This site on a DUF6869 domain-containing protein from Planctomycetia poses a problem of mixed chemistry. Its largely helical surface sets acidic side chains, arginines and histidines among leucines and a tryptophan, so a binder must cover the greasy patches without leaving buried polar groups short of partners. Nothing here was measured in an experiment: the structures and the effects on binding are all computed predictions.

Target sequence: MNFTSQPEDQWRFILAAVAQAASDAELTHIAGGPVEHLLGHHRASRIDHVELNAAANPKFARMLSSVCKHMMSDDVWARVQALQARSDGSPAAEASR

Starting antibody Fv: VH: EVQLQQSGAELVKAGASVKLSCPASGLSANESTNHWVKQRPEQGLEWIGRIIPSTGSTKFDPKFQGKATITADTSSNTAYLQLSSLTSEDTAVYYCARLDYYYRMYWGQGTTLTVSS VL: DIQMTQSSSSFSVSLGDRVTITCKATEDLYGYVAWYQQKPGSAPRLLISGASTLQTGVPSRFSGSGSGKDYTLSITSLQTEDVATYYCQQYDDLPFTFGGGTKLEIK

Computed backbone of the complex, before any changes:
């Protein structure tokens, strides 16, 4: 899925979509679609705002638990994994349980 | 209404350290990334670094590694820039800026630092 | 690191002119470009974000465009208050970087 709109428009869309999501399935679609696209095709400054929102918004943090490494740099992915561990208590380690 | 009201001008001896402050209102530290920018007299703008106050994460331009330290106090809604081992090259105006959730940027008025010998 | 180059350090201009300031990046920016106006003694004023989004309170004679590595700021009827130094900035990747600035001077 290629999301070619202006980057600030992509970000506003993501925030609105998370706010409007009524199910975990919708959050998973947001994670696997526009969020993975944003983090995979744009550079490190985007992860800063993902971190800001995850710290302030539990629903946004819950959406992040469904984000997979897709075209992200190792540095961006490591930061995503750190956020996932904070919000749901260790996504990689908890997944082995 | 977002306002970044930077601390007043500083005159500091070469070799010393200085800590500049940027208290803000209308935008919480937890809702922003906090950036510092240097501008020497008659020169362009140089990005120094940023902090994400909610996590404490910092990033610097390599030119400022070892020169600059950036901190934030979320309870006072204030970001700080500390400069060490001051030389005449550090004489400049220092701006703080914040990026909010929506990538809107807000600038302080600048703090003039003069390094004397 | 992404470098931003403004090809001219200054322009001599007349009131009413159309002025175009260009900025070239060393890597594709995907529209993460801002343009600033700075007058002596003042902080930079954000004019344009996202390459083309005019900020609230900025006159409509200012516009921004571009994609990839090449971005422009245009002023379509220069006014006296537009005499300033203009900077482009990329905010796609850290460290953020500015162009060297372009000063507009009245002939």
């Amino acid at each position: 899925m290629n999301f070619t709109s202006q980057p600030e428009d992509q970000w506003r869309f993501i925030l609105a979509a998370v706010a409007q999501a009524a199910s975990d399935a919708e959050l998973t679609h947001i994670a696997g679609g526009p969020v993975e696209h944003l983090l995979g095709h744009h550079r490190a400054s985007r992860i800063d705002h993902v971190e800001l929102n995850a710290a302030a918004n539990p629903k946004f943090a819950r959406m992040l638990s469904s984000v997979c490494k897709h075209m992200m740099s190792d540095d961006v992915w490591a930061r995503v994994q750190a956020l996932q561990a904070r919000s749901d208590g260790s996504p990689a380690a908890e997944a082995s349980r | 209404e977002v306002q970044l009201q930077q601390s007043g001008a500083e005159l500091v001896k070469a070799g010393a350290s200085v800590k500049l402050s940027c208290p803000a209102s209308g935008l919480s530290a937890n809702e922003s990334t906090n950036h510092w920018v240097k501008q020497r007299p008659e020169q362009g703008l140089e990005w120094i670094g940023r902090i994400i106050p909610s996590t404490g994460s910092t990033k610097f331009d390599p030119k400022f590694q070892g020169k600059a330290t950036i901190t934030a106090d979320t309870s006072s809604n204030t970001a700080y820039l500390q400069l060490s081992s001051l030389t005449s090259e550090d004489t400049a105006v220092y701006y703080c800026a914040r990026l909010d959730y929506y990538y809107r940027m807000y600038w302080g008025q600048g703090t003039t630092l003069t390094v004397s010998s | 690191d992404i470098q931003m180059t403004q090809s001219s350090s200054s322009f001599s201009v007349s009131l009413g002119d159309r002025v175009t300031i260009t900025c070239k990046a060393t890597e594709d920016l995907y529209g993460y470009v801002a343009w600033y106006q700075q007058k002596p003694g003042s902080a930079p004023r954000l004019l344009i974000s996202g390459a083309s989004t005019l900020q609230t309170g900025v006159p409509s004679r200012f516009s921004g465009s571009g994609s990839g590595k090449d971005y422009t700021l245009s002023i379509t009827s220069l006014q006296t208050e537009d005499v300033a130094t203009y900077y482009c900035q990329q905010y796609d990747d850290l460290p953020f970087t500015f162009g060297g600035g372009t000063k507009l001077e009245i002939k």

Residues are numbered sequentially along each chain, without an antibody numbering scheme.

## Variant 1

Heavy-chain Ile52 rests against target Asp48, light-chain Tyr30 lies on target His42, and light-chain Ser49 grazes target Glu8. What happens with heavy-chain Ile52Ser and light-chain Tyr30Gly/Ser49Trp?

Prediction: A large loss, with no reliable bound position. Stripping two packing side chains while adding a bulky ring could spoil the fit in several places.

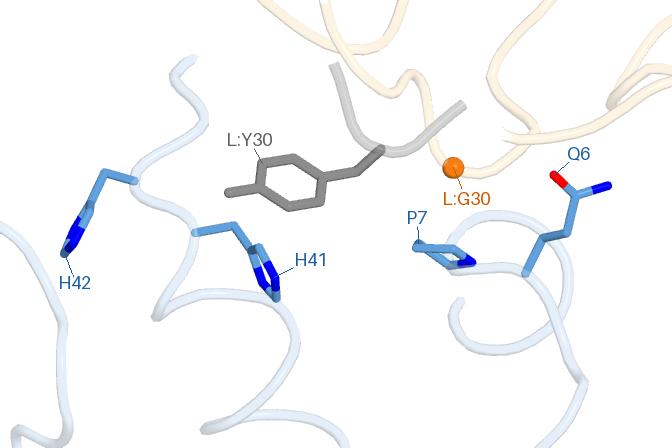
Light-chain Tyr30Gly near target His41 and His42, with the old side chain in gray, the new residue in orange and target residues in blue. Each close-up shows one of several predicted models, with close polar atoms joined by dashes; the text goes by what most predictions agree on, which may be fewer bonds.

## Variant 2

What does heavy-chain Ile52Phe/Leu99Thr do, given that the isoleucine meets target Asp48 and the leucine meets target His49?

Prediction: The loss is large, and the antibody cannot be placed with confidence. Phenylalanine may crowd its neighbors, or the shorter, polar threonine may cover the histidine poorly.

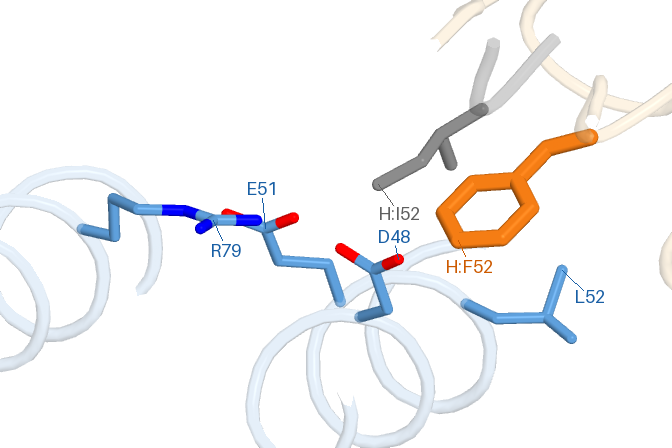
Heavy-chain Ile52Phe with target Asp48, Glu51, Leu52 and Arg79.

## Variant 3

Light-chain Glu27 forms a salt bridge with target Arg43. How does light-chain Glu27Gly fare?

Prediction: Essentially no change, so the starting design is kept. Glycine makes no lasting contact, and light-chain Asp92 also loses its bridge to target Arg43. These ion pairs may be worth little, or new packing elsewhere, such as light-chain Tyr30 on target His41, may compensate.

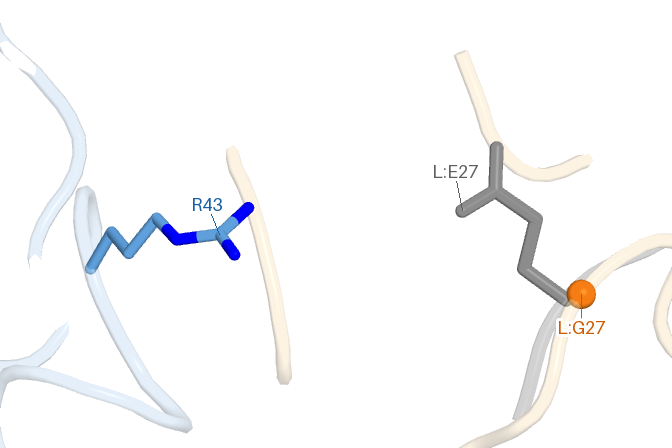
Light-chain Glu27Gly beside target Arg43.

## Variant 4

Heavy-chain Arg50 pairs with target Asp48, though close to the like charge of target Arg79. Light-chain Glu27 pairs with target Arg43, and light-chain Phe96 covers target Ser45. What follows from heavy-chain Arg50Pro with light-chain Glu27Phe/Phe96Ser?

Prediction: A loss. The antibody adopts a different pose, with the proline against target Ala56 and neither new light-chain residue in steady contact. Giving up the Asp48 bridge or the aromatic cover may let it shift.

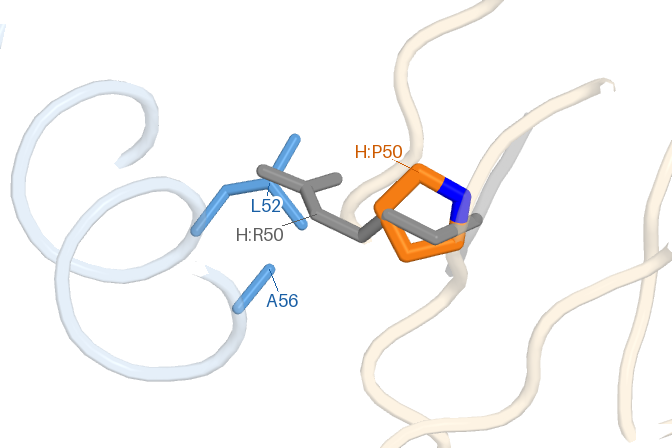
Heavy-chain Arg50Pro near target Leu52 and Ala56, with the old binder laid onto the new pose.

## Variant 5

Heavy-chain Ser32 skims target Leu52, while heavy-chain Arg50 bridges to target Asp48 near Arg79. What is the effect of heavy-chain Ser32Thr/Arg50Asp?

Prediction: The pair brings a large loss and no dependable pose. Aspartate might suit target Arg79, but it would turn attraction to Asp48 into repulsion. That is a likely cause, though the threonine cannot be excluded.

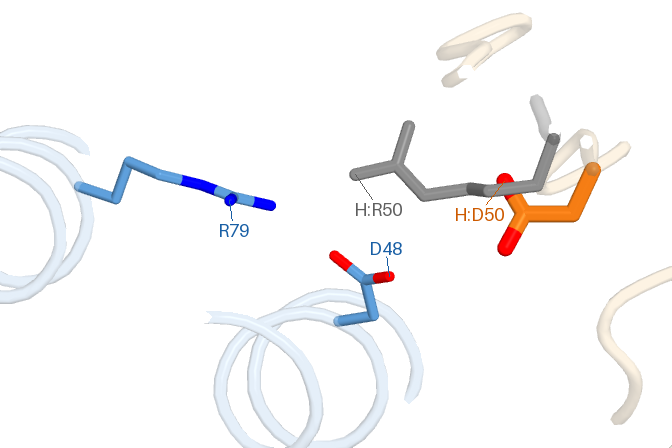
Heavy-chain Arg50Asp with target Asp48 and Arg79.

## Variant 6

Heavy-chain Ile52 touches target Asp48, and heavy-chain Asp100 shares a backbone hydrogen bond with target His49. Light-chain Asp92 makes salt bridges to target Arg43 and Arg46, plus backbone hydrogen bonds with Ser45 and Arg46. What of heavy-chain Ile52Val/Asp100Glu with light-chain Asp92Gly?

Prediction: A large loss leaves the binding geometry uncertain. Glycine removes a charge and may loosen a well-connected loop, although the two milder substitutions could also contribute.

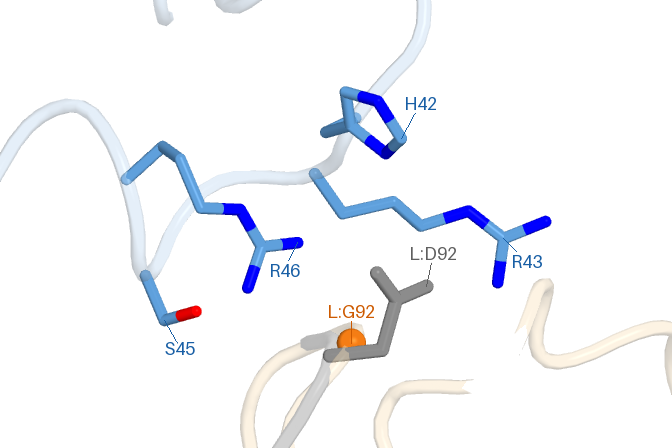
Light-chain Asp92Gly near target Arg43, Ser45 and Arg46, with the variant laid onto the earlier design's pose.

## Variant 7

Heavy-chain Tyr101 lies against target Leu52 and Asn53 and has a backbone hydrogen bond to Trp11. Heavy-chain Tyr103 contacts target Trp11 and His49. How does the design respond to heavy-chain Tyr101Leu/Tyr103Pro?

Prediction: It stays about level, and the pair is not carried forward. Leucine preserves the contacts of the tyrosine it replaces, suggesting that ring is dispensable. Proline meets target Glu8 and His49, while heavy-chain Asp100 loses its bond to His49.

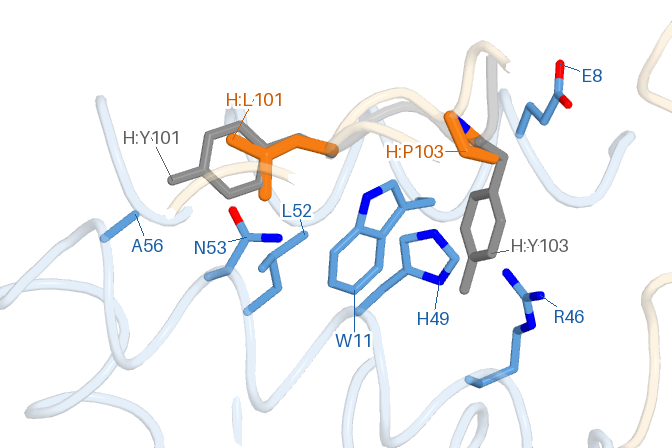
Heavy-chain Tyr101Leu/Tyr103Pro among target Glu8, Trp11, His49, Leu52 and Asn53.

## Variant 8

Heavy-chain Leu99 sits against target His49, and heavy-chain Tyr101 against target Leu52 and Asn53. What comes of heavy-chain Leu99Met/Tyr101Leu?

Prediction: A gain, making this the best design so far. Both new residues keep the old partners, including the backbone bond to target Trp11, so the contacts do not explain the result. Flexible methionine may fit the histidine more comfortably, but neither substitution is tested alone.

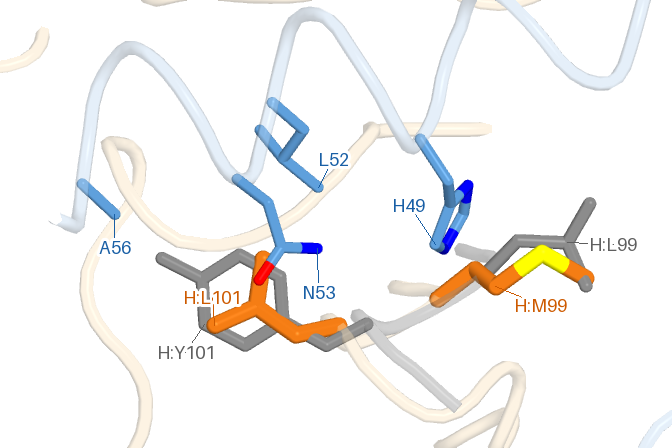
Heavy-chain Leu99Met/Tyr101Leu with target His49, Leu52, Asn53 and Ala56.

## Variant 9

Heavy-chain Asp100 has its backbone bond with target His49, light-chain Asp92 engages target Arg43 and Ser45, and light-chain Leu94 just reaches target Asp48. What if heavy-chain Asp100Lys joins light-chain Asp92Ser/Leu94Phe?

Prediction: The result is a large loss, with no trustworthy pose. Removing two acids and adding a lysine makes the antibody more positive, which may suit this arginine-rich site poorly.

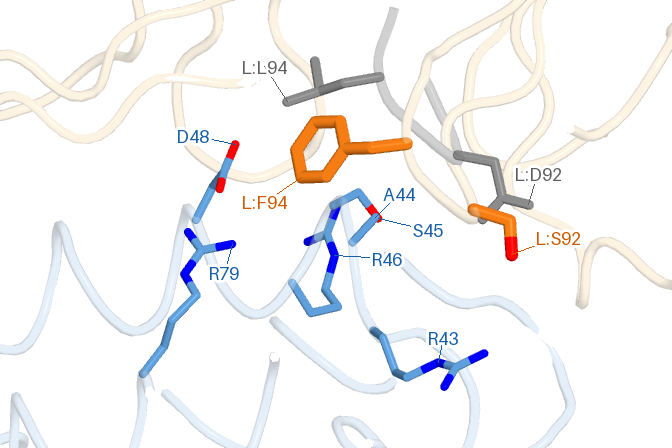
Light-chain Asp92Ser/Leu94Phe near target Arg43, Ser45, Arg46 and Asp48.

## Variant 10

Heavy-chain Thr33 brushes target Leu52, and light-chain Asp93 leans on target Arg43. Where does heavy-chain Thr33Tyr with light-chain Asp93Gln lead?

Prediction: To a loss. The tyrosine hydrogen-bonds to target His49 and presses against it and Leu52, while the glutamine only grazes target Arg43 and Ser45. Losing the acid or accommodating the large ring may cost more than the added contacts return.

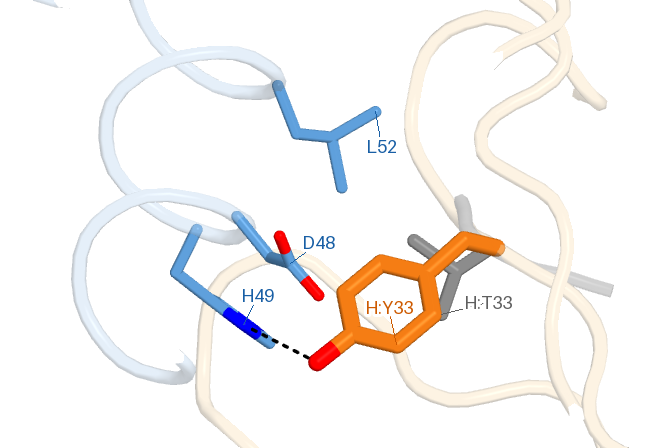
Heavy-chain Thr33Tyr with target Asp48, His49 and Leu52.

## Variant 11

Heavy-chain Tyr103 now contacts target Glu8, Trp11, Arg46 and His49, hydrogen-bonding to the arginine. Heavy-chain Asp100 bonds with target His49, and light-chain Tyr30 rests on target His42. How does heavy-chain Asp100Tyr/Tyr103His with light-chain Tyr30Thr compare?

Prediction: It suffers a large loss, and no convincing complex emerges. A ring replacing the aspartate may distort the heavy-chain CDR3 loop, and threonine may fall short of target His42.

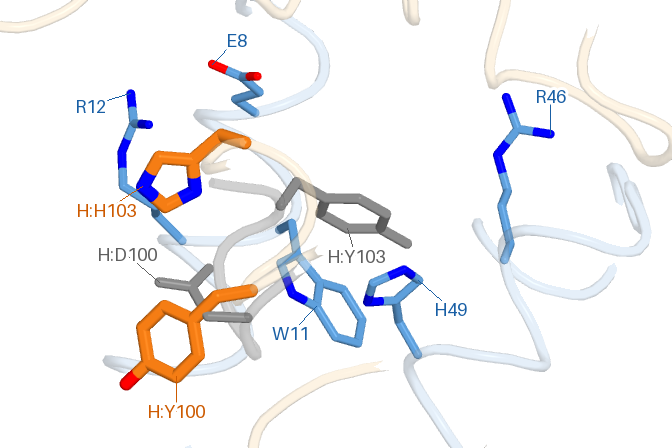
Heavy-chain Asp100Tyr/Tyr103His among target Glu8, Trp11, Arg12, Arg46 and His49.

## Variant 12

Heavy-chain Tyr102 lies on target Leu15, heavy-chain Tyr103 sits among target Glu8, Trp11, Arg46 and His49, and light-chain Gly31 lightly touches target Pro7. What does heavy-chain Tyr102Glu/Tyr103Ser with light-chain Gly31Asn bring?

Prediction: A gain, and all three enter the best design so far. Serine hydrogen-bonds to target Arg46 and His49, asparagine settles against Pro7, and glutamate only skims Trp11 and Leu15. Heavy-chain Leu101 adds a backbone bond to target Asn53. A small hydroxyl side chain may let the loop sit better among polar neighbors, but the credit cannot be divided.

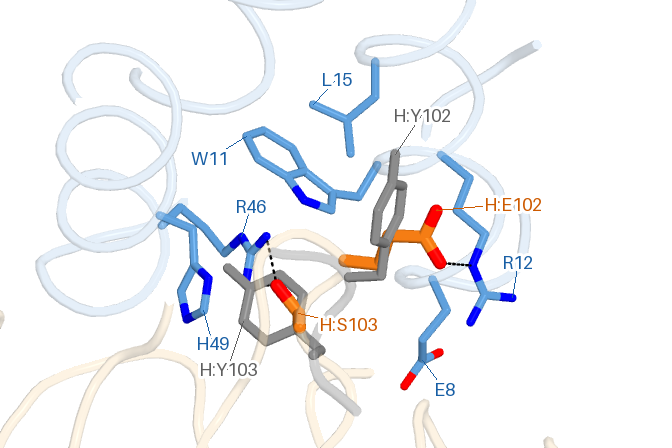
Heavy-chain Tyr102Glu/Tyr103Ser with target Trp11, Arg12, Leu15, Arg46 and His49.

## Variant 13

Heavy-chain Ser32 has slight contact with target Leu52, while heavy-chain Met99 and Asp100 meet target His49 through packing and a backbone bond, respectively. What happens with heavy-chain Ser32Ala/Met99Gly/Asp100Leu?

Prediction: There is a large loss, and the pose is unresolved. Glycine removes the side chain covering the histidine, and together with the leucine it may alter the loop's shape.

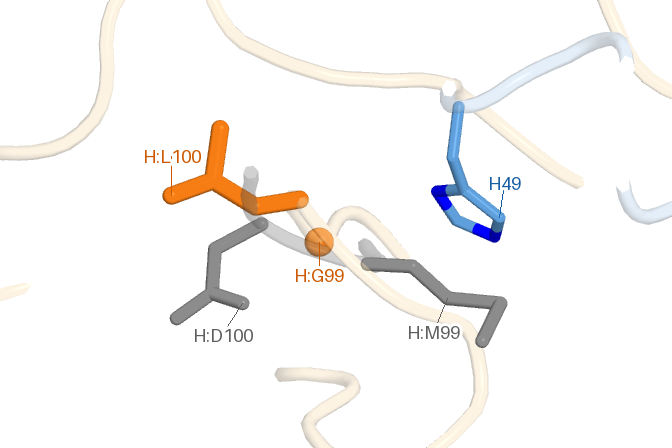
Heavy-chain Met99Gly/Asp100Leu beside target His49.

## Variant 14

Heavy-chain Thr33 makes glancing contact with target His49 and Leu52. How does heavy-chain Thr33Ile fare?

Prediction: This substitution alone yields a gain and is carried forward. Isoleucine fits against target Asp48, His49 and Leu52, and heavy-chain Ile52 now reaches target Glu51 and Leu52. Replacing a hydroxyl with a little more hydrocarbon probably fills the space better, outweighing lost contacts such as a bridge from light-chain Asp93 to target Arg43.

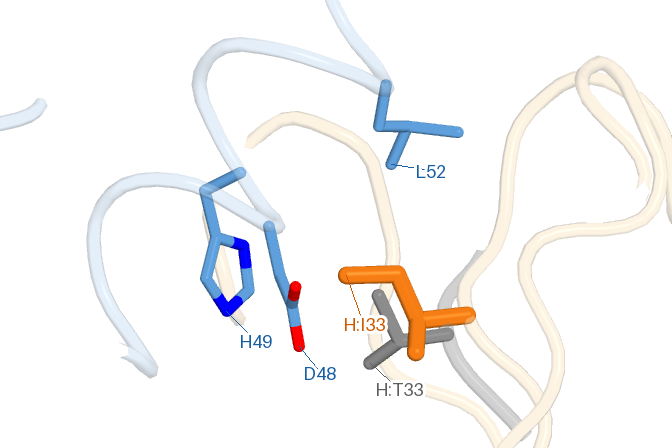
Heavy-chain Thr33Ile with target Asp48, His49 and Leu52.

## Variant 15

Heavy-chain Leu101 lies against target Leu52 and Asn53, with backbone bonds to Trp11 and Asn53. Light-chain Tyr32 contacts target Pro7 and Arg46. What is the effect of heavy-chain Leu101Thr with light-chain Tyr32Phe?

Prediction: A large loss. Both new residues keep those contacts, and phenylalanine adds target His42, so the local picture explains little. Elsewhere, light-chain Asn31 leaves target Pro7 and light-chain Gly50 loses a backbone bond to target Glu8. A shifted light chain or thinner hydrophobic cover from threonine may be responsible.

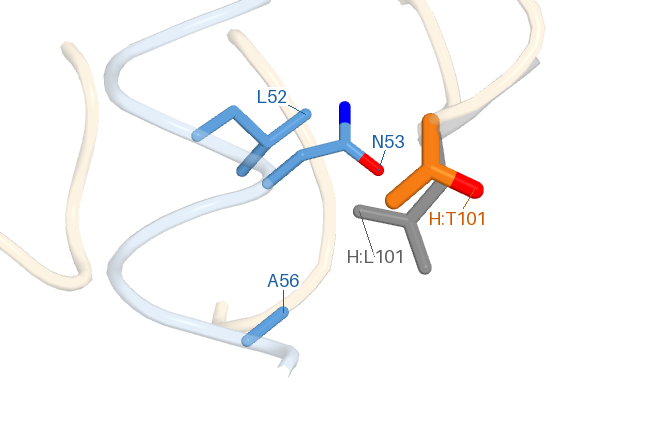
Heavy-chain Leu101Thr near target Leu52, Asn53 and Ala56.

## Which design comes out ahead?

Variant 14 is the overall best, with a large predicted gain over the start and a confidently modelled interface. It carries heavy-chain Thr33Ile/Leu99Met/Tyr101Leu/Tyr102Glu/Tyr103Ser and light-chain Gly31Asn.

Its sequence: VH: EVQLQQSGAELVKAGASVKLSCPASGLSANESINHWVKQRPEQGLEWIGRIIPSTGSTKFDPKFQGKATITADTSSNTAYLQLSSLTSEDTAVYYCARMDLESRMYWGQGTTLTVSS VL: DIQMTQSSSSFSVSLGDRVTITCKATEDLYNYVAWYQQKPGSAPRLLISGASTLQTGVPSRFSGSGSGKDYTLSITSLQTEDVATYYCQQYDDLPFTFGGGTKLEIK

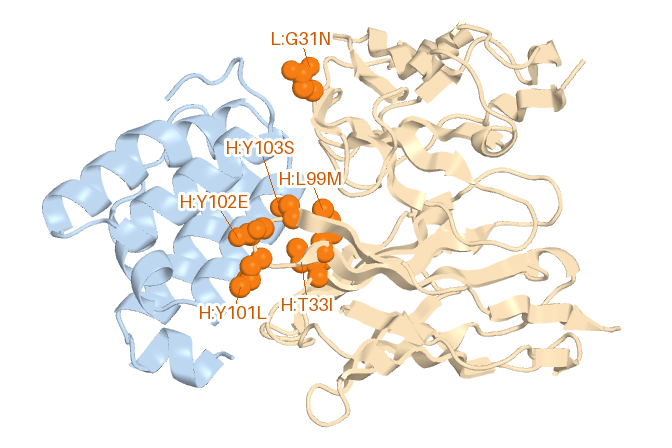
The whole final complex, with the target pale blue, the binder pale orange and side chains that differ from the start as orange spheres.

## What does this target want from a binder?

The predictions favor medium-sized nonpolar side chains along the target helix from Asp48 to Asn53, supplied by heavy-chain Ile33, Ile52, Met99 and Leu101. Only Ile33 has a benefit shown in isolation. Polar partners complete the modelled fit: heavy-chain Arg50 pairs with target Asp48, heavy-chain Ser103 bonds to target His49, and heavy-chain Glu102 bridges to target Arg12 in the final complex.

Light-chain Tyr30, Asn31 and Tyr32 together cover target His42, Pro7 and Arg46. Light-chain Ser49, Gly50 and Tyr91 hydrogen-bond with target Glu8, while light-chain Tyr91 and Asp92 make backbone bonds with target Ser45. Salt bridges to target Arg43 appear optional, as do rings at heavy-chain positions 101 to 103.

The predictions argue against replacing heavy-chain Arg50, Ile52 or Asp100, or light-chain Tyr30 or Asp92. They also disfavor a small residue at heavy-chain position 99, and heavy-chain Leu101Thr combined with light-chain Tyr32Phe. Each of these warnings rests on variants with several substitutions, so the cost of any single one remains uncertain.